Designing an antibody against metallothionein

The target was metallothionein, whose residues are named without a chain prefix: MEIKLESIITCPNCGHKKEEIMPTNACQYFYECEKCKTMLKPLEGDCCVYCSYGSVKCPPIQEGAKCC

The starting antibody's heavy (HC) and light (LC) variable domains, each numbered sequentially, were: VH: QVQLLESGGKLVKPGGSLRLSCAASGFTFSSNTMIWIRQAPGKGLEWISYIIPSPDEAIYADSLMGRFTISRDNAKNSLYLQMNSLRTEDTAVYYCARDKKLNGRHLSELIDYVHWGQGTLVTVSS VL: DIVMTQSPLSLPVTPGEPASISCRSSQSLVRPNVITLLEWYLQKPGQSPQLLIYLVSNRASGVPDRFSGSGSGTDFTLKISRVEAEDAGVYYCMQILDGQYTFGGGTKVEIK

Predicted complex (target, then binder):
């Protein structure tokens, strides 16, 4: 399986989109939107902000790992 | 060794214009949000604006919209504040600041790196 | 617009005694799936402000453990467990909501 490292994260508060390079060996739980400054955490049931708000799941989840 | 050095503050007459500069070093300027904050003599702190990285988009305090323009020159690692139609109540020390984006796995990994310059004094007086 | 109200405006303190500073927001700063952006700053005489606390309760690098922050909703508190002479200055709370930064009016801490 080819692992995607790029994700477009969309802020649920202001709609700002940012392309990010995701960490390969960690789940990112806290993420600050650069436009509205909202400090995001994942939706209930998700391990990381990319799983909740990104165009692509975080790399550990793409590889079949359970939540970090 | 983040360094922020404001310049351009001086005495100007009401109705005048002035451009402030902030020279930045010690971090990747083009990828950081930059902020202007001011403090009138004997008064508290007041946020003016910030500019986010690529695309450079400016956000202003609702109360100040229209007279001030924030901008940046990434090639020169410089932040600017253009102030027009100056009033006596604009007399203040003007600070630039860098706000490092906070991301991480745990709260203990989130270290807020708000760095302030030493400020530059703008005096608006007849 | 959010208003951040600090009390007291002036706080004389004997060295070694505790101090407590209150910051009240005109509206709740709590939102679902969002961390509250509430910070505390100290401005010593003749200096630019320095960050003490971020995200309500996290001490900035190099800040002594005698400083602690707490609160939720509209009410936030900065506590100094044992005030030292170097703690004199003006303390500001600050919040960020929807890209708008709002500072409290400040609390001047004076060492008696």
């Amino acid at each position: 399986m080819e692992i995607k490292l790029e994700s477009i994260i969309t802020c649920p508060n202001c709609g700002h989109k940012k392309e990010e390079i995701m960490p390969t060996n960690a789940c990112q739980y806290f993420y600050e939107c650069e436009k509205c400054k909202t400090m995001l955490k994942p939706l209930e049931g998700d391990c990381c902000v990319y799983c909740s708000y990104g165009s692509v799941k975080c790399p550990p989840i793409q590889e079949g790992a359970k939540c970090c | 060794q983040v360094q922020l050095l404001e310049s351009g503050g001086k005495l100007v007459k009401p109705g005048g214009s002035l451009r402030l500069s902030c020279a930045a070093s010690g971090f990747t300027f083009s990828s950081n949000t930059m902020i202007w904050i001011r403090q009138a003599p004997g008064k508290g702190l007041e946020w003016i604006s910030y500019i986010i990285p690529s695309p450079d988009e400016a956000i202003y305090a609702d109360s100040l919209m229209g007279r001030f323009t924030i901008s940046r020159d990434n090639a020169k690692n410089s932040l600017y504040l253009q102030m027009n139609s100056l009033r006596t109540e604009d007399t203040a020390v003007y600070y630039c600041a860098r706000d490092k984006k906070l991301n991480g796995r745990h709260l203990s990994e989130l270290i807020d790196y708000v760095h302030w310059g030493q400020g530059t004094l703008v005096t608006v007086s007849s | 617009d959010i208003v951040m109200t600090q009390s007291p405006l002036s706080l004389p303190v004997t060295p070694g005694e505790p101090a407590s500073i209150s910051c009240r927001s005109s509206q709740s700063l709590v939102r679902p799936n969002v961390i509250t952006l509430l910070e505390w700053y100290l401005q010593k005489p003749g200096q630019s402000p320095q960050l003490l606390i971020y995200l309500v309760s996290n001490r900035a690098s190099g800040v002594p453990d005698r400083f602690s922050g707490s609160g939720s909703g509209t009410d936030f508190t900065l506590k100094i467990s044992r005030v030292e002479a170097e703690d004199a200055g003006v303390y500001y709370c600050m919040q960020i909501l929807d890209g708008q930064y709002t500072f409290g009016g400040g609390t001047k801490v004076e060492i008696k």

All structures and effects described here are a structural model's predictions, plausible but never verified by measurement.

Applied to the starting antibody, HC Leu102→Val + HC Gly104→Val was predicted to benefit binding. Both sit in CDR-H3. HC Val102 stayed against Met39 but lost leucine's backbone hydrogen bonds to Glu32. HC Val104 traded glycine's backbone bonds with Tyr29 and Phe30 for packing against Phe30. Covering that aromatic ring may have helped, though neither change was tested alone. This became the best design so far.

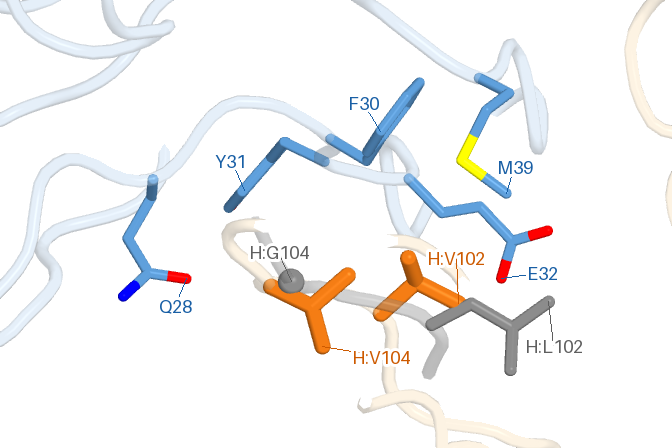
HC Leu102→Val + HC Gly104→Val near Phe30, Glu32 and Met39, with old side chains gray, new ones orange and target residues blue. Dashes in these pictures mark polar contacts in a single prediction; some don't hold up in repeat predictions, and the text doesn't count them.

The expected effect on affinity of LC Asn33→Tyr, in CDR-L1, was detrimental. Asparagine had only grazed Met39 and Lys41. Tyrosine reached Pro12, while HC Val102 shifted from Met39 to Tyr31, suggesting that the bulky ring disturbed the fit. It was dropped.

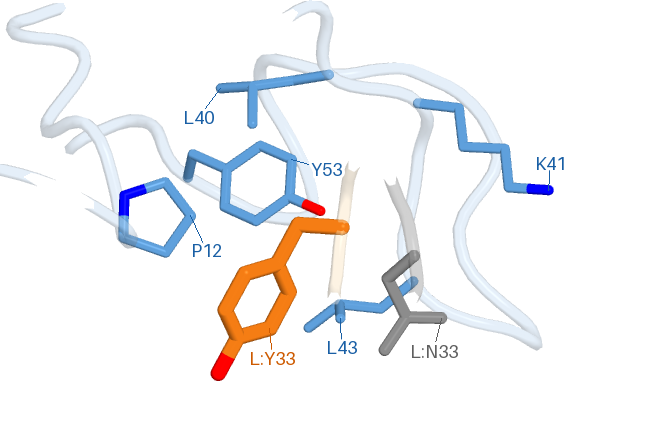
LC Asn33→Tyr near Pro12, Lys41 and Leu43.

With HC Ile52→His + LC Ile35→Thr, the modelled hold on the target was far looser. HC Ile52, in CDR-H2, had rested against Glu34 and Lys35; LC Ile35 had covered Phe30, Met39 and Lys41. The rejected candidate could not be placed reliably, so its contacts are unknown, but making both nonpolar side chains polar was a plausible cause.

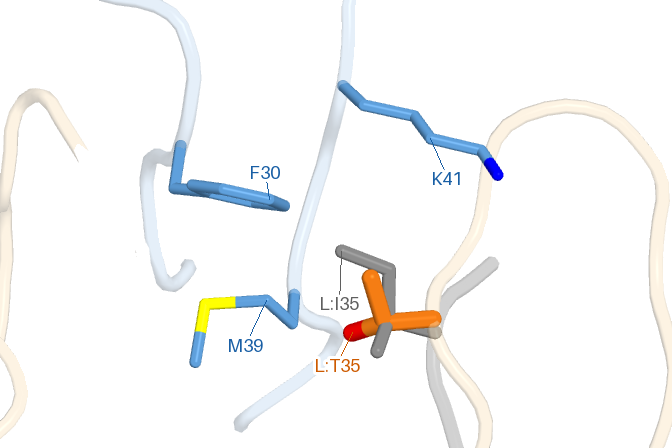
LC Ile35→Thr with Phe30, Met39 and Lys41.

HC Ile59→Val + HC Val102→Ala + LC Asp98→Asn was predicted to be roughly neutral for binding. HC position 59 remained marginal to Lys35, HC Ala102 gave up Met39, and LC Asn98, in CDR-L3, preserved the hydrogen bond to Asn13. HC Asp99 lost its salt bridge to Lys37, but new backbone bonds to Lys37 and Glu32 perhaps compensated. None was kept.

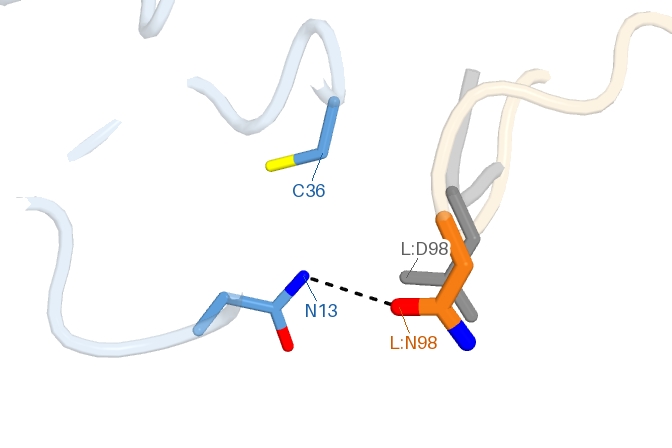
LC Asp98→Asn beside Asn13 and Cys36.

For affinity, HC Leu107→Tyr was expected to be detrimental. This CDR-H3 leucine had leaned on Phe30, whereas tyrosine found no lasting partner. The larger, more rigid side chain presumably fitted less well, and leucine stayed.

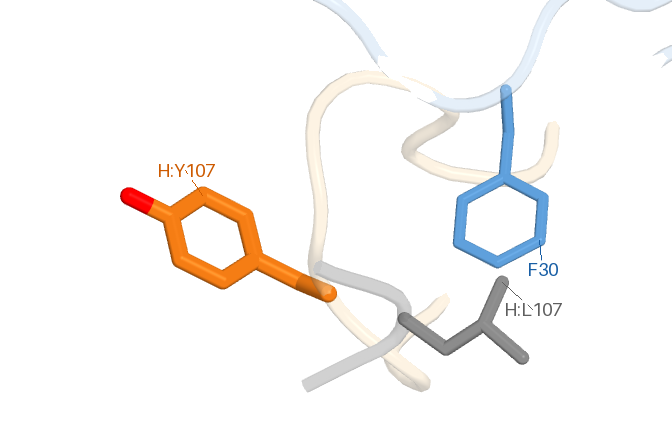
HC Leu107→Tyr with Phe30.

After HC Asn103→Asp, the computed hold was neither appreciably tighter nor looser. Neither residue engaged the target consistently here, which probably left the added charge little to act on. It was not adopted.

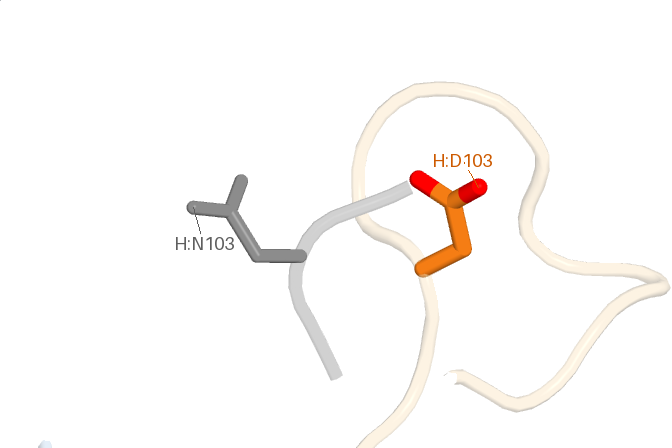
HC Asn103→Asp, with the old binder overlaid on the new pose and no target residue near enough to draw.

Applied together, HC Ser54→Asp + HC Val104→Thr + HC Leu107→Glu was predicted to harm binding. HC Asp54 lost serine's faint contact with His16, Lys18 and Glu34. HC Thr104 exchanged Phe30 packing for backbone bonds with Tyr29 and Phe30, while HC Glu107 still lay against that ring. Polar groups may suit this nonpolar patch poorly. The set was discarded.

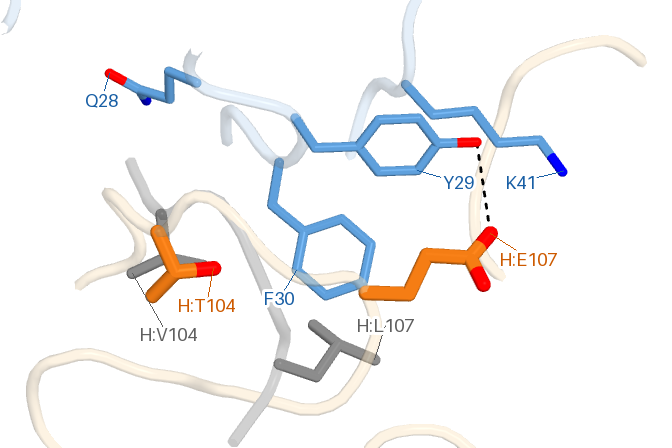
HC Val104→Thr + HC Leu107→Glu around Tyr29 and Phe30.

Essentially no effect on affinity was expected from LC Ile35→Leu. Leucine retained the Phe30 and Met39 packing and the backbone bond to Met39, although it lost Lys41. A similar aliphatic shape apparently sufficed, but isoleucine remained.

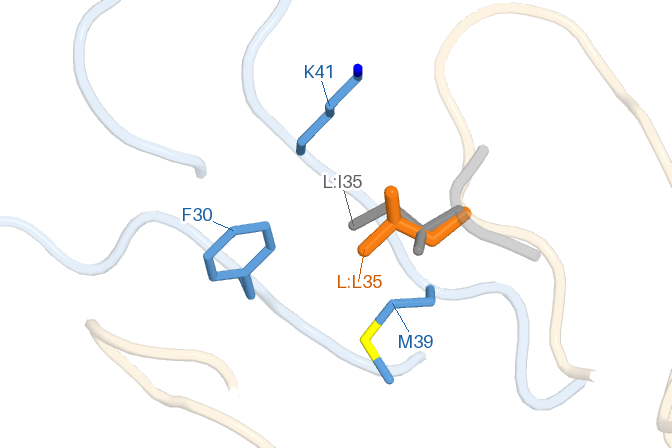
LC Ile35→Leu with Phe30, Met39 and Lys41.

The change LC Arg31→Ala tightened the predicted hold. Alanine gave up this CDR-L1 arginine's hydrogen bond to Asn13, while HC Asn103 gained hydrogen bonds to Gln28. Removing a long, charged side chain may have let the antibody settle differently, so a lost bond need not mean a net loss. This became the best design so far.

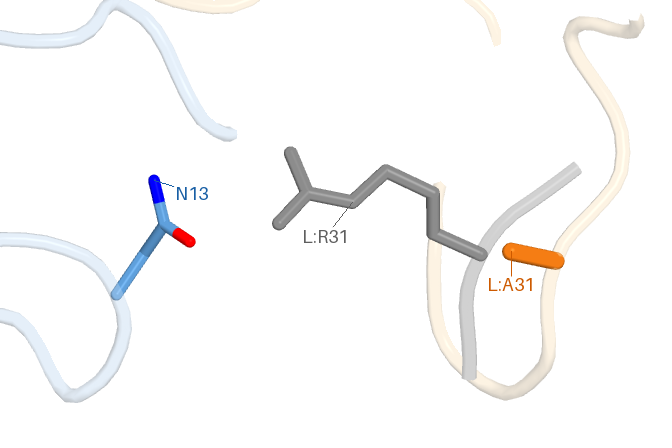
LC Arg31→Ala with Asn13.

On that design, HC Pro53→Leu was predicted to be strongly detrimental to binding. Proline had sat against Glu34; leucine only brushed it and Lys18, and HC Glu57 stopped packing against Lys35. Proline's ring probably helped to shape CDR-H2, and it was retained.

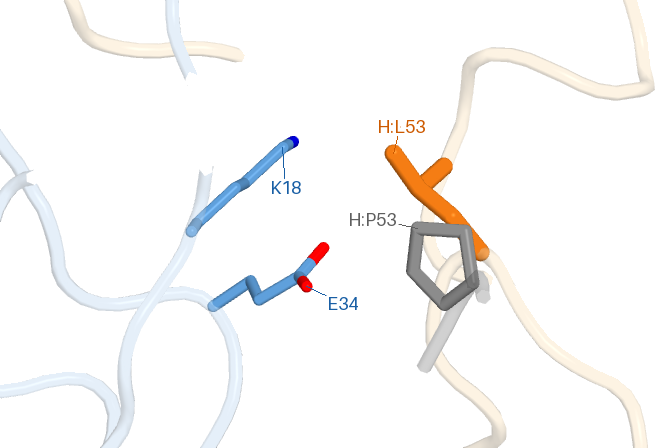
HC Pro53→Leu near Lys18 and Glu34.

The expected effect on affinity of HC Tyr50→Arg + HC Val102→Pro was severely detrimental. HC Arg50 preserved tyrosine's Lys37 contact and hydrogen bond to the Lys35 backbone, adding one to the Glu34 backbone, but brought positive charge near lysines. HC Pro102 lost valine's contacts with Phe30, Glu32 and Met39; proline has no backbone NH to donate. The HC Lys100 salt bridge to Glu32 also vanished. Either change could have been responsible, and both were dropped.

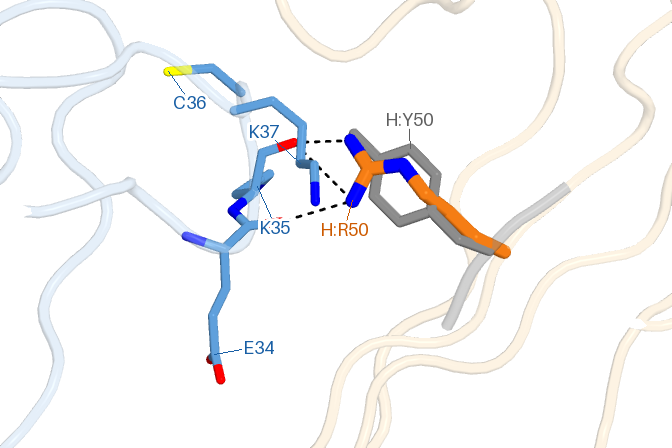
HC Tyr50→Arg beside Glu34, Lys35 and Lys37.

With LC Ile35→Val + LC Leu37→Ile + LC Asp98→Asn, the modelled hold grew tighter. LC Val35 still covered Phe30, Met39 and Lys41, and restored the backbone bond to Met39. LC Ile37 kept Met39 but released Lys37. LC Asn98 turned a faint Asn13 contact into a hydrogen bond, and LC Asn33 bonded to the Pro42 backbone. These conservative changes may have refined the fit, though none could be credited alone. This became the best design so far.

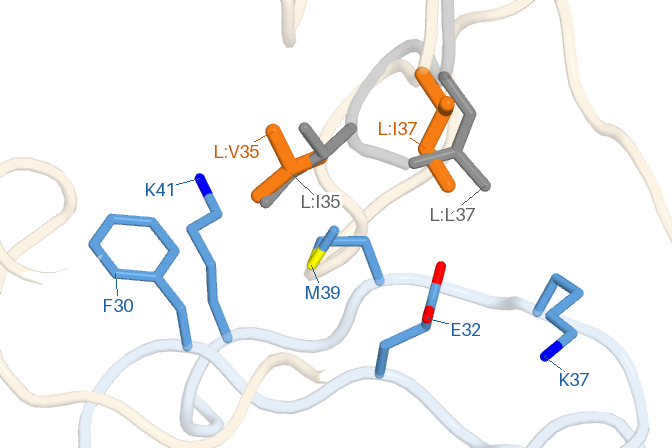
LC Ile35→Val + LC Leu37→Ile around Phe30, Lys37 and Met39.

Applied to this antibody, HC Thr33→Pro + HC Val102→Phe + LC Val35→Ile was predicted to impair binding greatly. HC Pro33, in CDR-H1, lacked threonine's hydroxyl and lost the hydrogen bond to Lys37. HC Phe102 kept Met39 but not Phe30 or Glu32, and HC Lys100 lost its salt bridge. LC Ile35 matched valine's contacts, making the heavy-chain changes likelier causes. All were rejected.

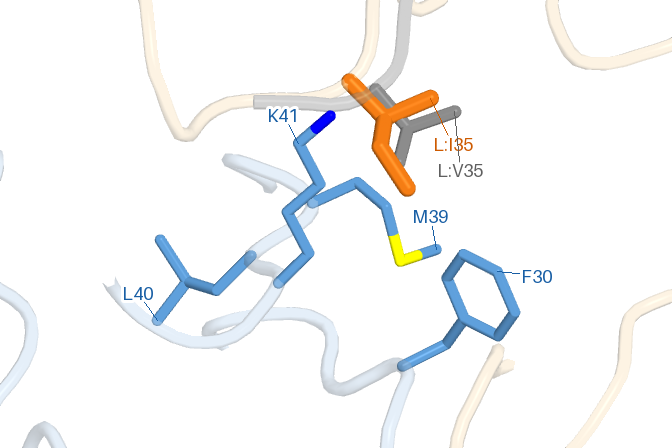
LC Val35→Ile with Phe30, Met39 and Lys41.

A large loss of affinity was expected from HC Pro53→Leu + HC Ser54→Phe + HC Asn103→Ile. HC Leu53 loosened from Glu34, and HC Phe54 lost serine's contact with Lys18. HC Ile103 reached Phe30 but could not reproduce asparagine's side-chain hydrogen bonds to Gln28 and the target's Tyr50. The proline replacement, already harmful alone, might explain much of this. The candidate was set aside.

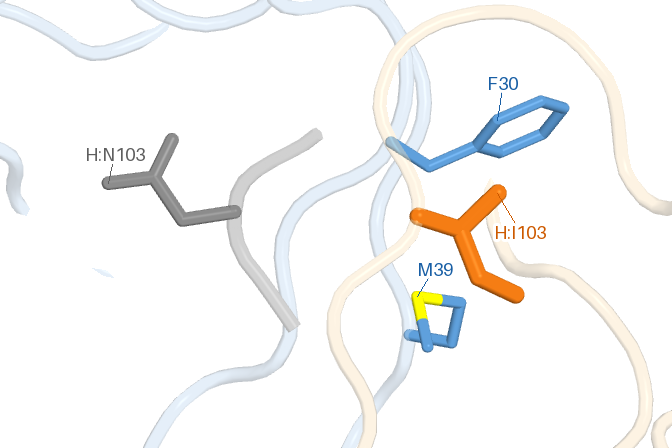
HC Asn103→Ile with Phe30 and Met39, the old binder overlaid on the new pose.

The changes HC Val102→Leu + HC Arg105→Phe + LC Val35→Ile left the computed hold much looser. HC Leu102 kept Met39 but lost Phe30 and Glu32, and LC Ile35 lost Lys41. HC Arg105 had lain along Cys27 and Cys68, hydrogen bonding with Gln28 and the Cys68 backbone; phenylalanine merely skimmed the surface. Weaker CDR-H3 anchoring was a likely cause, and nothing was carried forward.

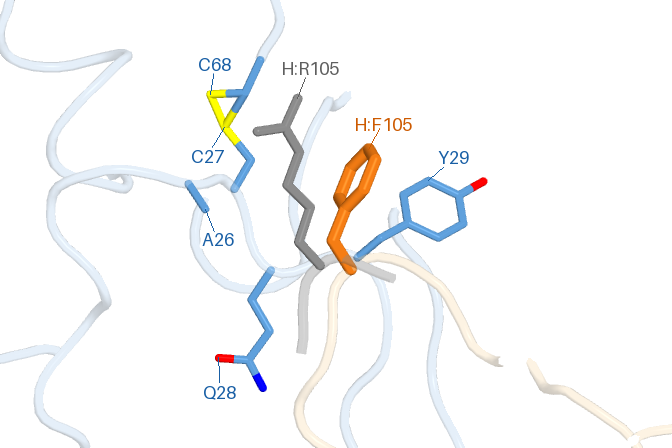
HC Arg105→Phe near Cys27, Gln28 and Cys68.

HC Ile52→Arg + HC Val104→Phe + LC Val34→Ser was predicted to be highly detrimental to binding. HC Arg52 gained a salt bridge with Glu34 and a hydrogen bond to His16, but left Lys35. HC Phe104 added Gln28 to valine's contacts, while LC Ser34 lost the packing against Thr38. HC Thr33, HC Pro53 and HC Val102 also lost contacts, so the larger residues may have displaced their neighbours. The set was rejected.

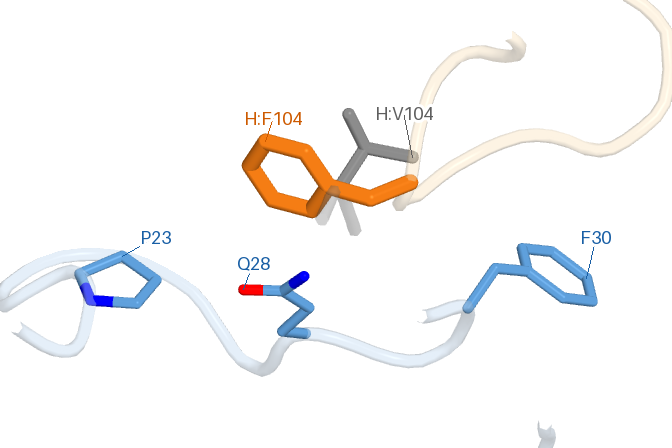
HC Val104→Phe near Pro23, Gln28 and Phe30.

The expected effect on affinity of LC Leu55→Asn, in CDR-L2, was sharply detrimental. Leucine had scarcely reached Met39, and asparagine had no consistent partner, which hardly explains so large an effect. Heavy-chain packing against Glu32 and Glu34 also disappeared, hinting that leucine supported the interface indirectly. Leucine was kept.

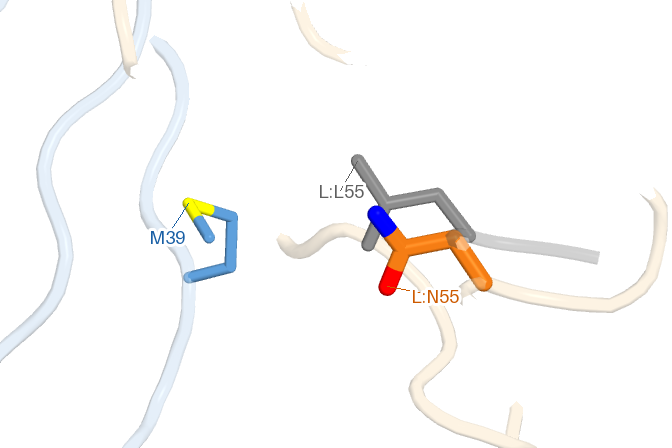
LC Leu55→Asn with Met39.

With HC Pro53→Leu alone, now on the best design so far, the predicted hold was far looser. Close contact with Glu34 faded again, and hydrogen bonds from HC Asn103 to Gln28 and HC Arg105 to Cys68 were lost. The disturbance seemed to spread beyond CDR-H2, and proline stayed.

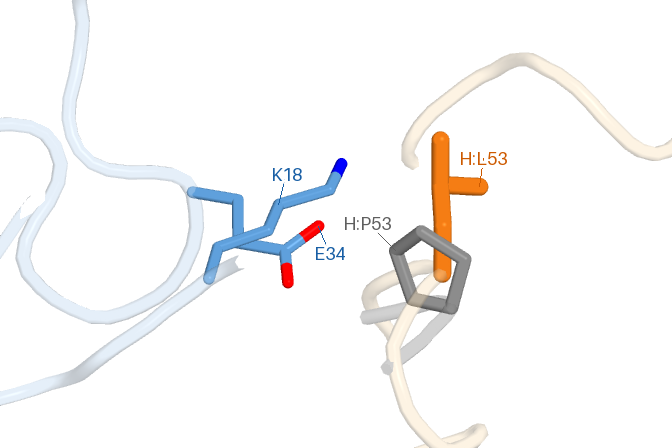
HC Pro53→Leu beside Lys18 and Glu34.

The best design overall carried HC Leu102→Val + HC Gly104→Val + LC Arg31→Ala + LC Ile35→Val + LC Leu37→Ile + LC Asp98→Asn. It was predicted to bind far better than the start, with a confidently modelled interface: VH: QVQLLESGGKLVKPGGSLRLSCAASGFTFSSNTMIWIRQAPGKGLEWISYIIPSPDEAIYADSLMGRFTISRDNAKNSLYLQMNSLRTEDTAVYYCARDKKVNVRHLSELIDYVHWGQGTLVTVSS VL: DIVMTQSPLSLPVTPGEPASISCRSSQSLVAPNVVTILEWYLQKPGQSPQLLIYLVSNRASGVPDRFSGSGSGTDFTLKISRVEAEDAGVYYCMQILNGQYTFGGGTKVEIK

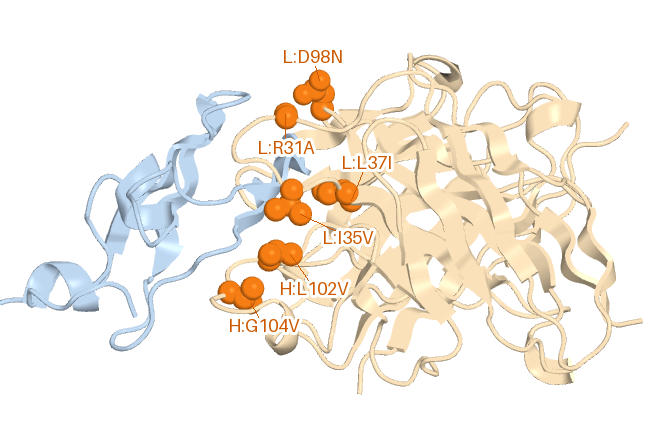
The final complex, with the target pale blue, the binder pale orange and changed side chains as orange spheres.

The predictions favored modest aliphatic side chains around Phe30 and Met39: valine at HC 102, HC 104 and LC 35, leucine at HC 107 and isoleucine at LC 37. Beside Glu34 and Lys35, they favored keeping HC Ile52 and especially HC Pro53. Away from close contact, they preferred alanine to arginine at LC 31, and leucine at LC 55.

Polar partners surrounded this core in the favored model: HC Thr33 and HC Asp99 for Lys37, HC Tyr50 and HC Glu57 for Lys35, HC Lys100 for Glu32, HC Asn103 and HC Arg105 for Gln28, and LC Asn98 for Asn13. Their individual worth was not established.

The clearest things to avoid were leucine at HC 53, asparagine at LC 55, and tyrosine at HC 107 or LC 33. With less certainty, because the changes came in combinations, the predictions also disfavored proline or larger residues at HC 102 and polar replacements for the nonpolar contacts.